Researcher: An aspartate sits on one of the target's helices, with alanine, methionine and valine close by. The protein is large ribosomal subunit protein uL30 from a Chloroflexota bacterium, and the binder is a nanobody.

The target sequence is MPELQIRQTKSMIGAKQGQRRTLAALGLGSIGRESVRPDTSDVRAMVAVVQHLVEVKQGNSEGDNV

The starting nanobody is QVQLQESGGGTVQPGGSLKLSCSAAPEALRNAVLSGWFRQAPGQEREFVAGIATEGGNTYYADSVKGRFTISRDNAMNAVYLQMNSVKAEDTAVYYCAALQIVEVGGRYPYITYWGQGTQVTVSS

The two are predicted to dock like this:
């Protein structure tokens, strides 16, 4: 199953409660934290909510390693 | 126990417009972090289309629909709408209304997505 690698790159200072809960649901919460989630439409929707705070790579991203 | 019901689907010509409606139980939208629309074409995985945050009302769009679709919400009616403009053949799919809730359980934050039954949108000339 494809996966997303998600890294929090900005603080959640000033973030709305829904954005804070979304970071937590993605397994994040502080700058530098990383998480791996299935690449599903639900996860992509959550990433959209916090896209200004995270970086995202697909499982087959840069390097094309399997 | 959360109920979502879509309406407004149908056949529309390329370049045309169509508006989808989703009627939801009040707690579905109130408890959601995000409510909105997903779609699934035959043989494809379901994809996110557009969402609107419960807190603050921020809107989010997939790149494939940005500038053509507009999501909105009527809190008094517990309804979410998707205005589809400049539709393309690629927009043909079953459209699902959804409410994404994030709950706290013992220090963890699992998410649950509640889905409507779907409404067909067909773009054909």
């Amino acid at each position: 199953m494809p996966e997303l690698q998600i890294r929090q790159t900005k603080s959640m200072i000033g973030a709305k409660q829904g954005q804070r809960r979304t970071l937590a649901a993605l397994g994040l919460g502080s700058i530098g934290r990383e998480s791996v989630r299935p690449d599903t439409s639900d996860v992509r929707a959550m990433v959209a909510v916090v896209q200004h705070l995270v970086e995202v790579k697909q499982g087959n991203s840069e390097g094309d390693n399997v | 126990q959360v109920q979502l019901q879509e309406s407004g689907g149908g056949t529309v010509q390329p370049g045309g417009s169509l508006k989808l409606s989703c009627s939801a139980a009040p707690e579905a939208l109130r408890n959601a972090v995000l409510s909105g629309w997903f779609r699934q074409a035959p043989g494809q995985e379901r994809e996110f289309v557009a969402g609107i945050a419960t807190e603050g009302g921020n809107t989010y769009y997939a790149d494939s629909v940005k500038g053509r679709f507009t999501i909105s919400r009527d809190n008094a009616m517990n309804a979410v709408y998707l205005q589809m403009n400049s539709v393309k053949a690629e927009d043909t799919a079953v459209y699902y209304c959804a409410a994404l809730q994030i709950v706290e359980v013992g220090g963890r934050y699992p998410y649950i997505t509640y889905w409507g039954q779907g409404t067909q949108v067909t773009v054909s000339s």

Modeller: That aspartate is the target's Asp42, on the same helical stretch as Ala45, Met46, Ala48 and Val49. Another helix contributes Gly18, Arg21, Thr22, Ala24 and Ala25. Numbers run sequentially along each chain, with no antibody numbering scheme. All the structures and changes in binding we discuss are predictions, not measurements. Each mutant is built on the working design, the best so far, and compared with it.

Researcher: Binder Leu34 in CDR1 touches target Ala45 and Val49, while Ile102 in CDR3 touches target Arg21, Thr22 and Ala25, its backbone hydrogen-bonding to Arg21. Is the binder improved by L34S+I102L?

Modeller: It appears not; predicted binding worsens greatly, and no reliable pose emerges. Serine gives up hydrophobic surface and leucine moves a branch point. Either could spoil the fit, and this mutant cannot separate them.

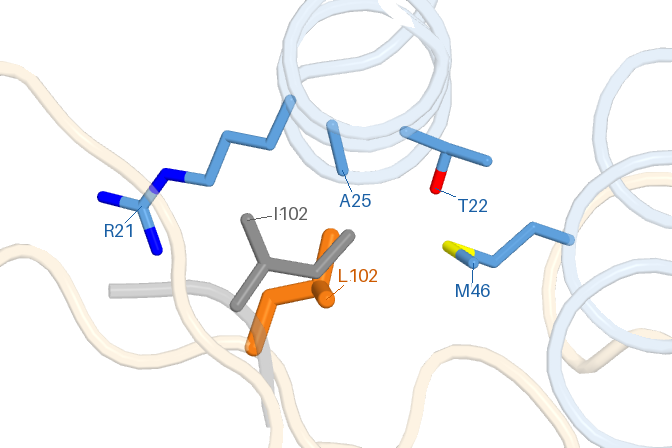
The I102L swap near target Arg21, Thr22, Ala25 and Met46, with the old side chain gray, the new one orange and target residues blue. These views use one predicted model apiece and draw its polar contacts as dashes; the text follows the consensus of the predictions, so the two can differ.

Researcher: L34W changes only the leucine facing target Ala45 and Val49. Does it weaken or strengthen the association?

Modeller: It is predicted to weaken it severely. Again the complex has no trustworthy arrangement. Tryptophan keeps the position hydrophobic, so the likely trouble is too much bulk beside the helix.

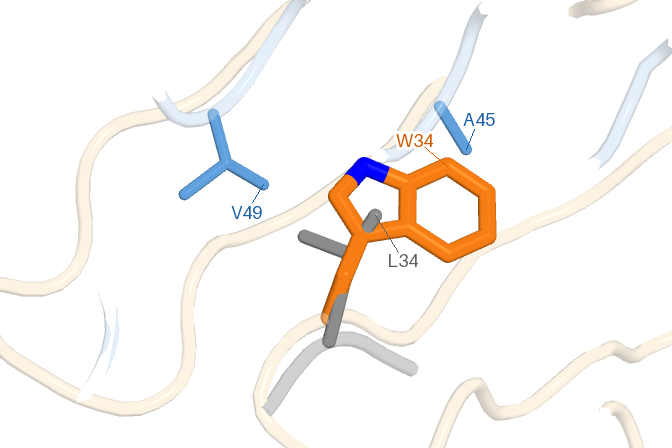
The L34W swap beside target Ala45 and Val49.

Researcher: In CDR3, binder Tyr111 lies against target Asp42 and Met46. Should Y111F bind worse than the working design?

Modeller: Yes, it is expected to bind worse. Phenylalanine reaches both of those residues, so the contacts don't explain the drop. Only the hydroxyl is missing, which suggests that some polarity is useful near the aspartate.

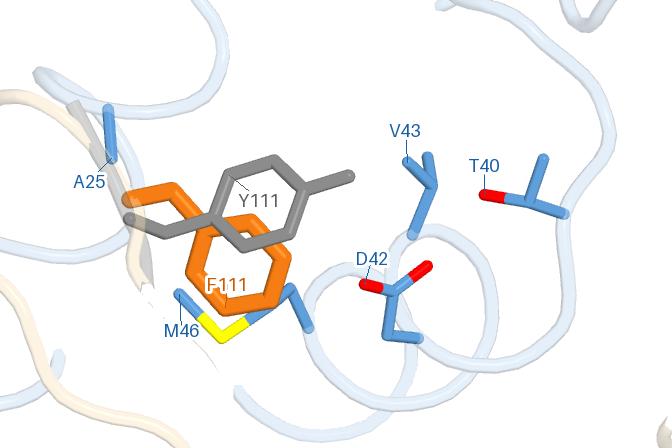
The Y111F swap with target Asp42, Val43 and Met46.

Researcher: Binder Tyr60 in CDR2 covers target Ala48 and Val49. Y60V: good idea or bad idea?

Modeller: Bad idea; predicted binding drops steeply. Valine reaches only Ala48, and the binder's framework residues Phe38 and Phe48 both lose target Ala45. Perhaps the broad ring helps seat the neighbouring framework against the helix.

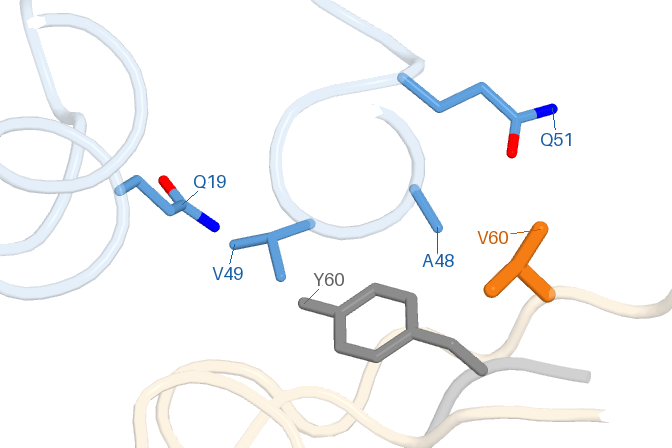
The Y60V swap with target Ala48, Val49 and Gln51.

Researcher: Binder Glu55 in CDR2 touches target Lys16 and Gln17 and hydrogen-bonds to the backbone of Gln17 and Gly18. Tyr111 still meets target Asp42 and Met46. Would E55Y+Y111E outcompete the working design?

Modeller: No, it is predicted to lose badly, with no dependable pose. One swap removes a carboxylate suited to backbone amides and a nearby lysine; the other puts a negative charge by Asp42. Either could be responsible.

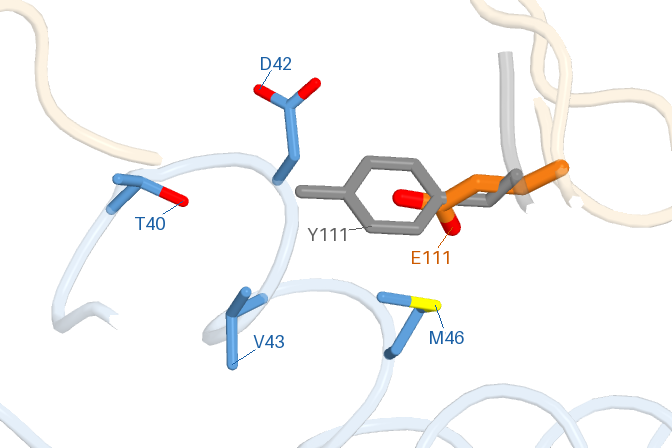
The Y111E swap, laid onto the earlier design's pose, near target Asp42, Val43 and Met46.

Researcher: Binder Leu100 in CDR3 touches target Met46. Evaluate L100I: better, worse or equivalent?

Modeller: A better binder, by prediction. Isoleucine keeps Met46 and adds target Asp42, which binder Phe38 now also reaches. The two side chains are isomers, so shape is the probable reason: branching nearer the backbone seems to fit this helix more closely. L100I enters the working design.

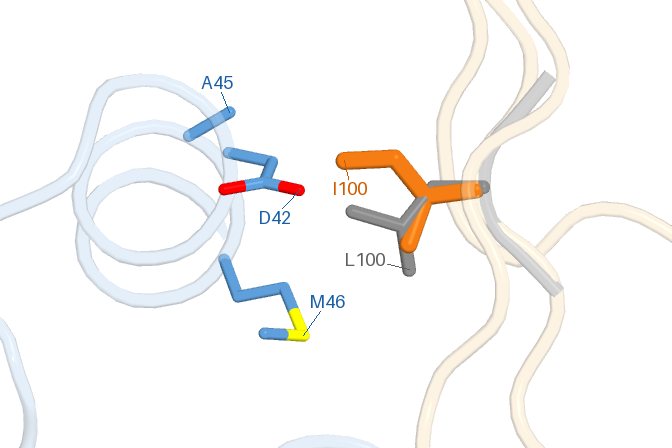
The L100I swap with target Asp42, Ala45 and Met46.

Researcher: Back to binder Tyr111, against target Asp42 and Met46. Is the binder improved by Y111H?

Modeller: It appears so in the predictions. Histidine stays against Met46 and forms hydrogen bonds to target Asp42 and Arg37, though binder Val33 slips off target Gly18. An imidazole offers a flat face to the methionine and nitrogens to polar partners, which probably suits this mixed patch. Y111H is carried forward.

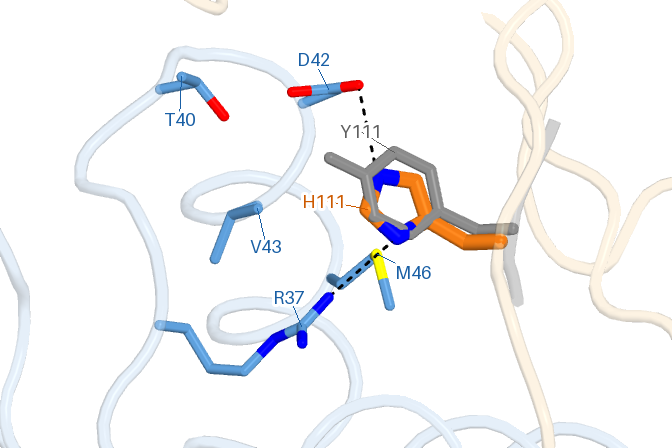
The Y111H swap with target Arg37, Asp42 and Met46.

Researcher: Binder Leu34 touches target Ala45 and Val49, while Pro110 in CDR3 makes no consistent contact. Does L34V+P110Y weaken or strengthen the association?

Modeller: It strengthens the modelled association. Val34 touches only Val49, and Tyr110 just grazes target Ala25. Binder Val33 regains target Gly18, and Tyr109 gains target Arg21, so the loops may settle better overall. Neither swap can take the credit alone, and both stay. In this working design His111 keeps its bond to Asp42, but the one to Arg37 no longer shows.

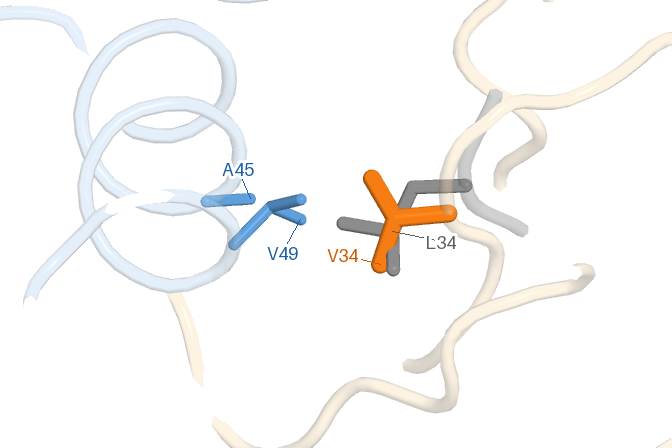
The L34V swap beside target Ala45 and Val49.

Researcher: Binder Ile100 meets target Asp42 and Met46, and Tyr109 in CDR3 lies over target Arg21, Ala24 and Ala25. Should I100T+Y109D bind worse than the working design?

Modeller: Yes, far worse in the prediction, which finds no convincing placement. Both swaps trade hydrophobic surface for a smaller polar group. Aspartate might in principle pair with Arg21, but it is a poor cover for two alanines. The share of each swap is unknown.

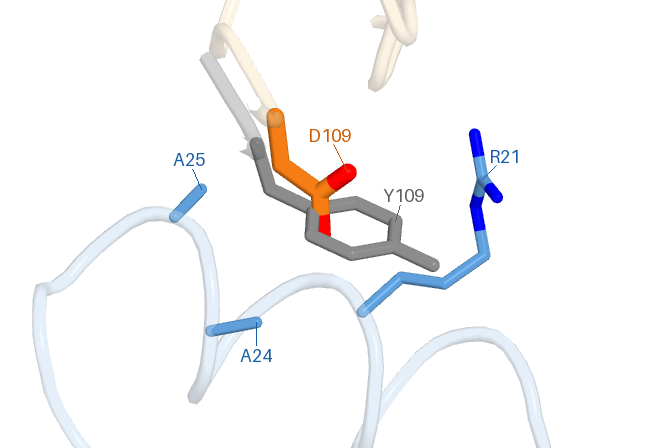
The Y109D swap, laid onto the earlier design's pose, near target Arg21, Ala24 and Ala25.

Researcher: Binder His111 hydrogen-bonds to target Asp42 and rests against Met46. H111F: good idea or bad idea?

Modeller: Bad idea; computed binding falls sharply. Phenylalanine touches target Val43 and Met46 but cannot bond to Asp42, and binder Tyr109 loses target Arg21. It has now fallen short of both tyrosine and histidine, which suggests that the ring needs a polar group.

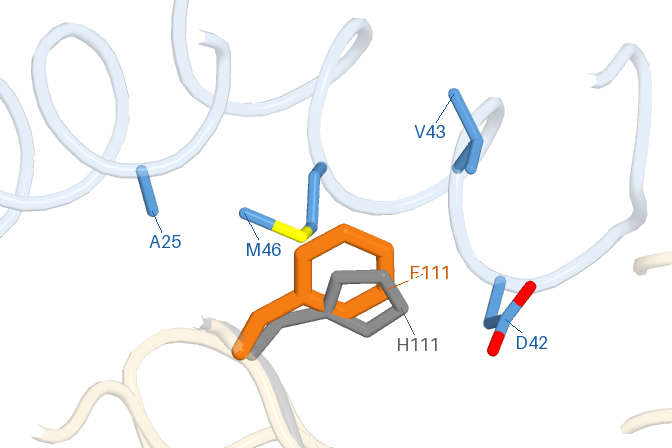
The H111F swap with target Asp42, Val43 and Met46.

Researcher: Binder Ile102 touches target Arg21, Thr22 and Ala25, with its backbone bonded to Arg21. Thr113, also in CDR3, touches and hydrogen-bonds to target Asp42. Would I102T+T113V outcompete the working design?

Modeller: No, it would plausibly lose, and by a wide predicted margin. Thr102 keeps the backbone bond and adds another to Arg21, but leaves Thr22. Val113 touches Asp42 without bonding, and binder Trp115 loses that aspartate. The new hydrogen bond apparently fails to repay the losses, though the two swaps cannot be weighed separately.

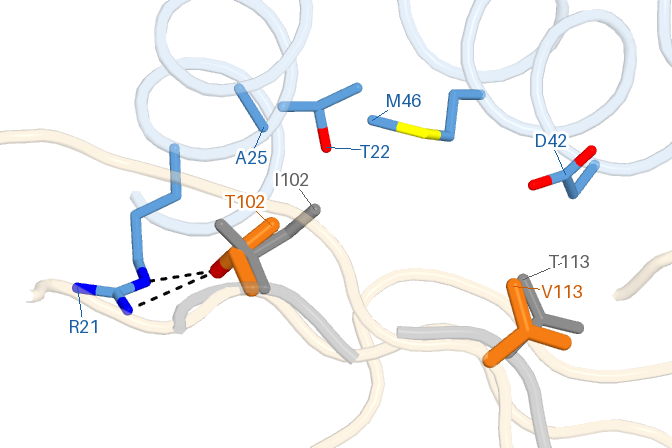
The I102T and T113V swaps with target Arg21, Thr22, Ala25, Asp42 and Met46.

Researcher: Binder Tyr60 still covers target Ala48 and Val49. Evaluate Y60H: better, worse or equivalent?

Modeller: Roughly equivalent, as modelled, so tyrosine stays. Histidine touches only Ala48; elsewhere binder Glu55 picks up target Gln17 and Ile102 lets go of target Thr22. Valine here also lost Val49 and fared much worse, so an aromatic ring may matter more than that particular contact.

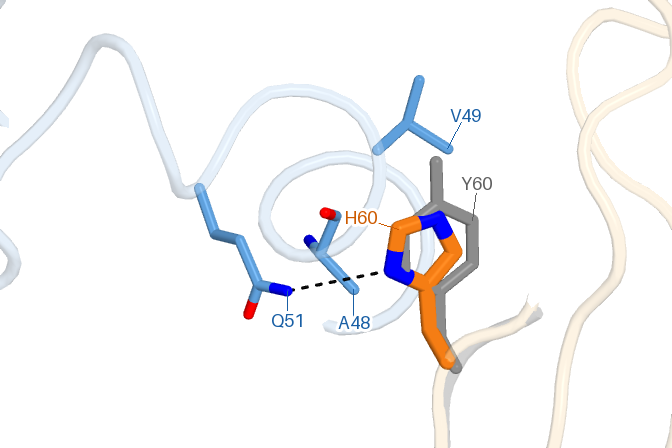
The Y60H swap with target Ala48, Val49 and Gln51.

Researcher: Binder Tyr109 lies across target Arg21, Ala24 and Ala25. Is the binder improved by Y109F?

Modeller: It appears not; predicted binding hardly changes, and the swap is not adopted. Phenylalanine keeps the same partners. The ring probably does the work over the alanines and the arginine's hydrocarbon stem, leaving the hydroxyl dispensable, in contrast to position 111.

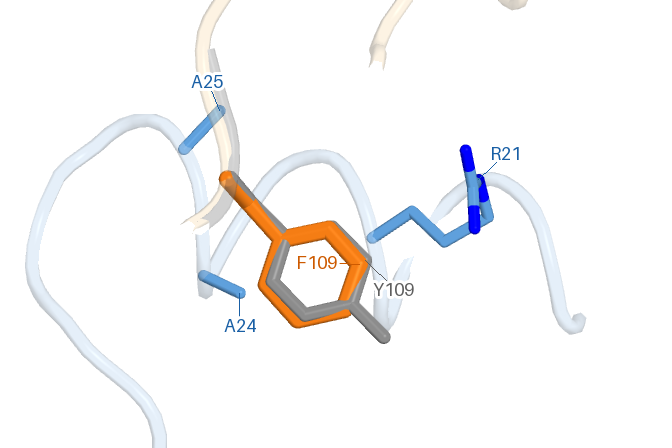
The Y109F swap with target Arg21, Ala24 and Ala25.

Researcher: Binder Ile100 touches target Asp42 and Met46, and I100L restores the starting residue. Does it weaken or strengthen the association?

Modeller: It weakens the predicted association greatly. Leucine reaches both residues this time, but binder Phe38 loses target Ala45 and Trp115 loses target Asp42. Isoleucine has now come out ahead in both directions, perhaps because its shape lets the surrounding framework sit closer.

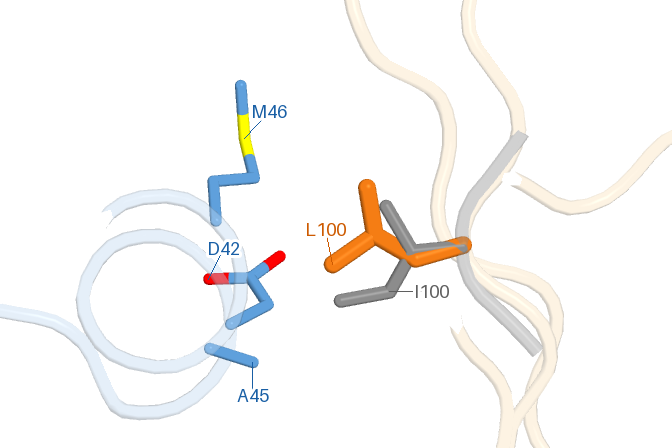
The I100L swap with target Asp42, Ala45 and Met46.

Researcher: Binder Thr113 touches target Asp42 and hydrogen-bonds to it. Should T113P bind worse than the working design?

Modeller: Yes, the prediction is worse. Proline remains against Asp42 but has neither a hydroxyl nor a backbone NH to donate. Binder Phe38 and Trp115 also lose Asp42, although Val34 gains target Ala45. The missing bond is a likely cause, and one shared with the Val113 mutant; proline's rigidity may contribute too.

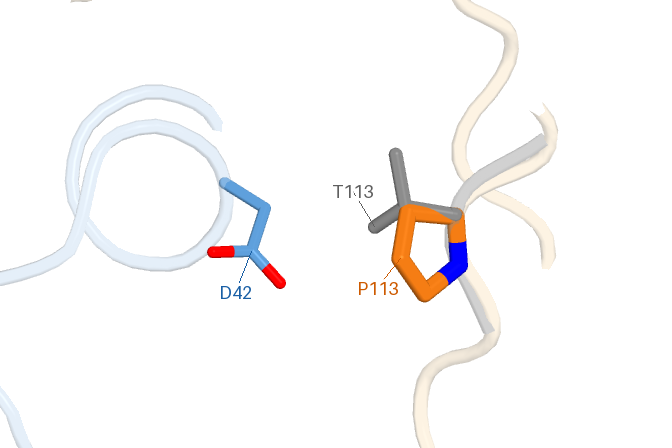
The T113P swap beside target Asp42.

Researcher: Binder Val103 in CDR3 only brushes target Arg21. V103A: good idea or bad idea?

Modeller: Neither, really. Predicted binding holds steady, and valine stays. Alanine makes the same faint contact, so this side chain seems to contribute little to the interface.

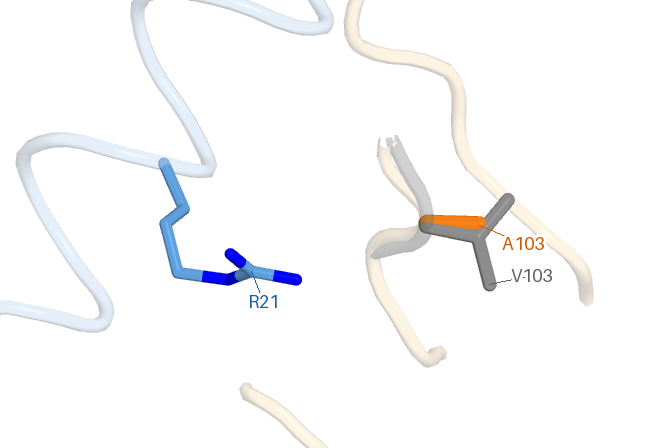
The V103A swap near target Arg21.

Researcher: Take binder Tyr60 again, over target Ala48 and Val49. Would Y60D outcompete the working design?

Modeller: No, it is expected to lose heavily. Aspartate touches only Ala48. Binder Phe38 loses target Ala45 and Trp115 loses target Asp42, while binder Val34 gains Ala45 and binder Phe48 gains target Ser41. That looks like a shifted interface, plausibly because a small charged group cannot replace a ring on a nonpolar surface.

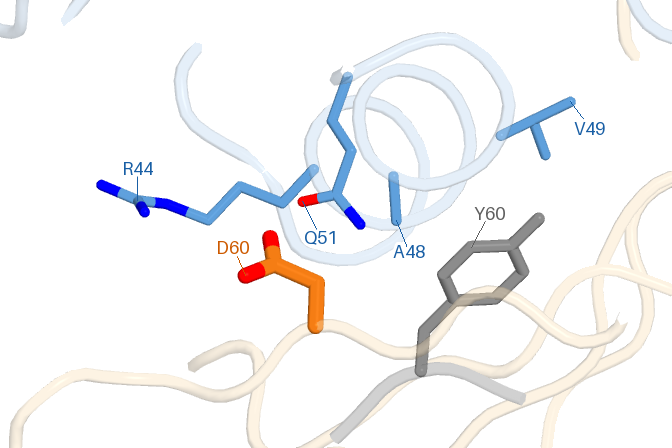
The Y60D swap with target Arg44, Ala48, Val49 and Gln51.

Researcher: Binder His111 bonds to target Asp42 and lies against Met46. Evaluate H111G: better, worse or equivalent?

Modeller: A much worse binder, by prediction. Glycine barely reaches target Ala25 and Met46, and the bond to Asp42 is gone. Removing the side chain probably leaves a gap, and may loosen the loop as well.

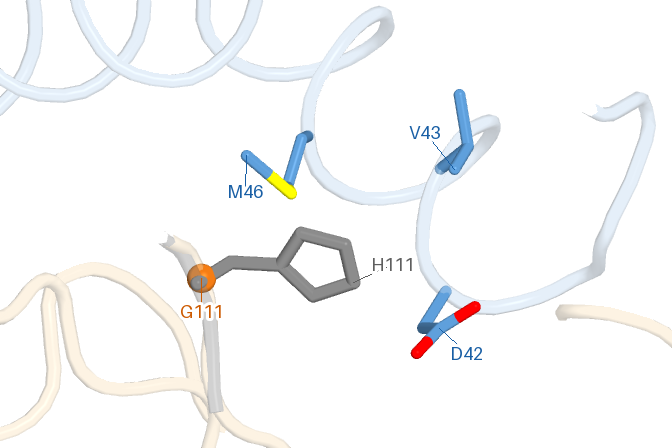
The H111G swap with target Asp42, Val43 and Met46.

Researcher: Binder Val103 makes only glancing contact with target Arg21. Is the binder improved by V103I?

Modeller: It appears not; computed binding is about the same, so valine remains. Isoleucine skims Arg21 just as lightly, and binder Glu55 gains target Gln17 to no evident benefit. With smaller and larger side chains both tolerated, this position seems peripheral.

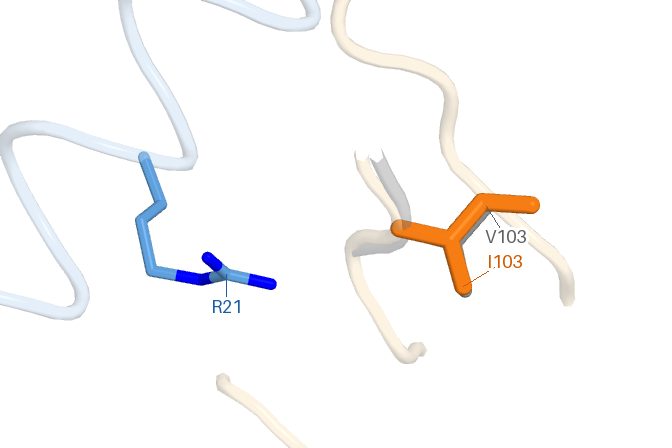
The V103I swap near target Arg21.

Researcher: Which design comes out best overall?

Modeller: The one carrying L34V+L100I+P110Y+Y111H. It is predicted to bind far better than the starting nanobody, and its interface is modelled with confidence.

Its sequence is QVQLQESGGGTVQPGGSLKLSCSAAPEALRNAVVSGWFRQAPGQEREFVAGIATEGGNTYYADSVKGRFTISRDNAMNAVYLQMNSVKAEDTAVYYCAAIQIVEVGGRYYHITYWGQGTQVTVSS

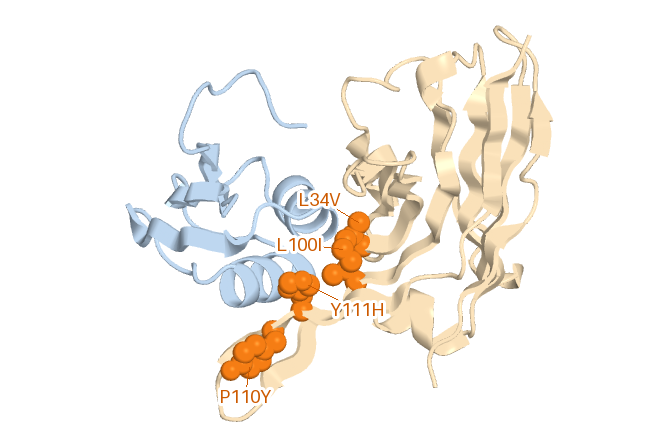
The whole final complex, with the target pale blue, the binder pale orange and the side chains that differ from the start as orange spheres.

Researcher: What does this target want from a binder?

Modeller: The predictions favor hydrogen bonds to target Asp42, set among well-fitted hydrophobic side chains. Binder His111 and Thr113 supply those bonds, with the histidine ring also covering target Met46. Isoleucine is preferred to leucine at binder position 100, and the framework's Phe38, Phe48 and Trp115 complete the contact along that helix. Toward target Ala48 and Val49, the predictions favor tyrosine or histidine at binder position 60 and a modest hydrophobic residue at 34, where valine succeeded together with Tyr110.

On the other helix, target Arg21, Ala24 and Ala25 accept either tyrosine or phenylalanine at binder position 109. Binder Ile102 and Glu55 look worth keeping, though they were changed only in paired swaps, while position 103 tolerates alanine, valine or isoleucine.

The predictions argue against tryptophan at binder position 34, valine or aspartate at 60, phenylalanine or glycine at 111 and proline at 113. More broadly, they disfavor taking hydrogen-bond donors away from target Asp42 or placing small polar groups where the helices present nonpolar surface.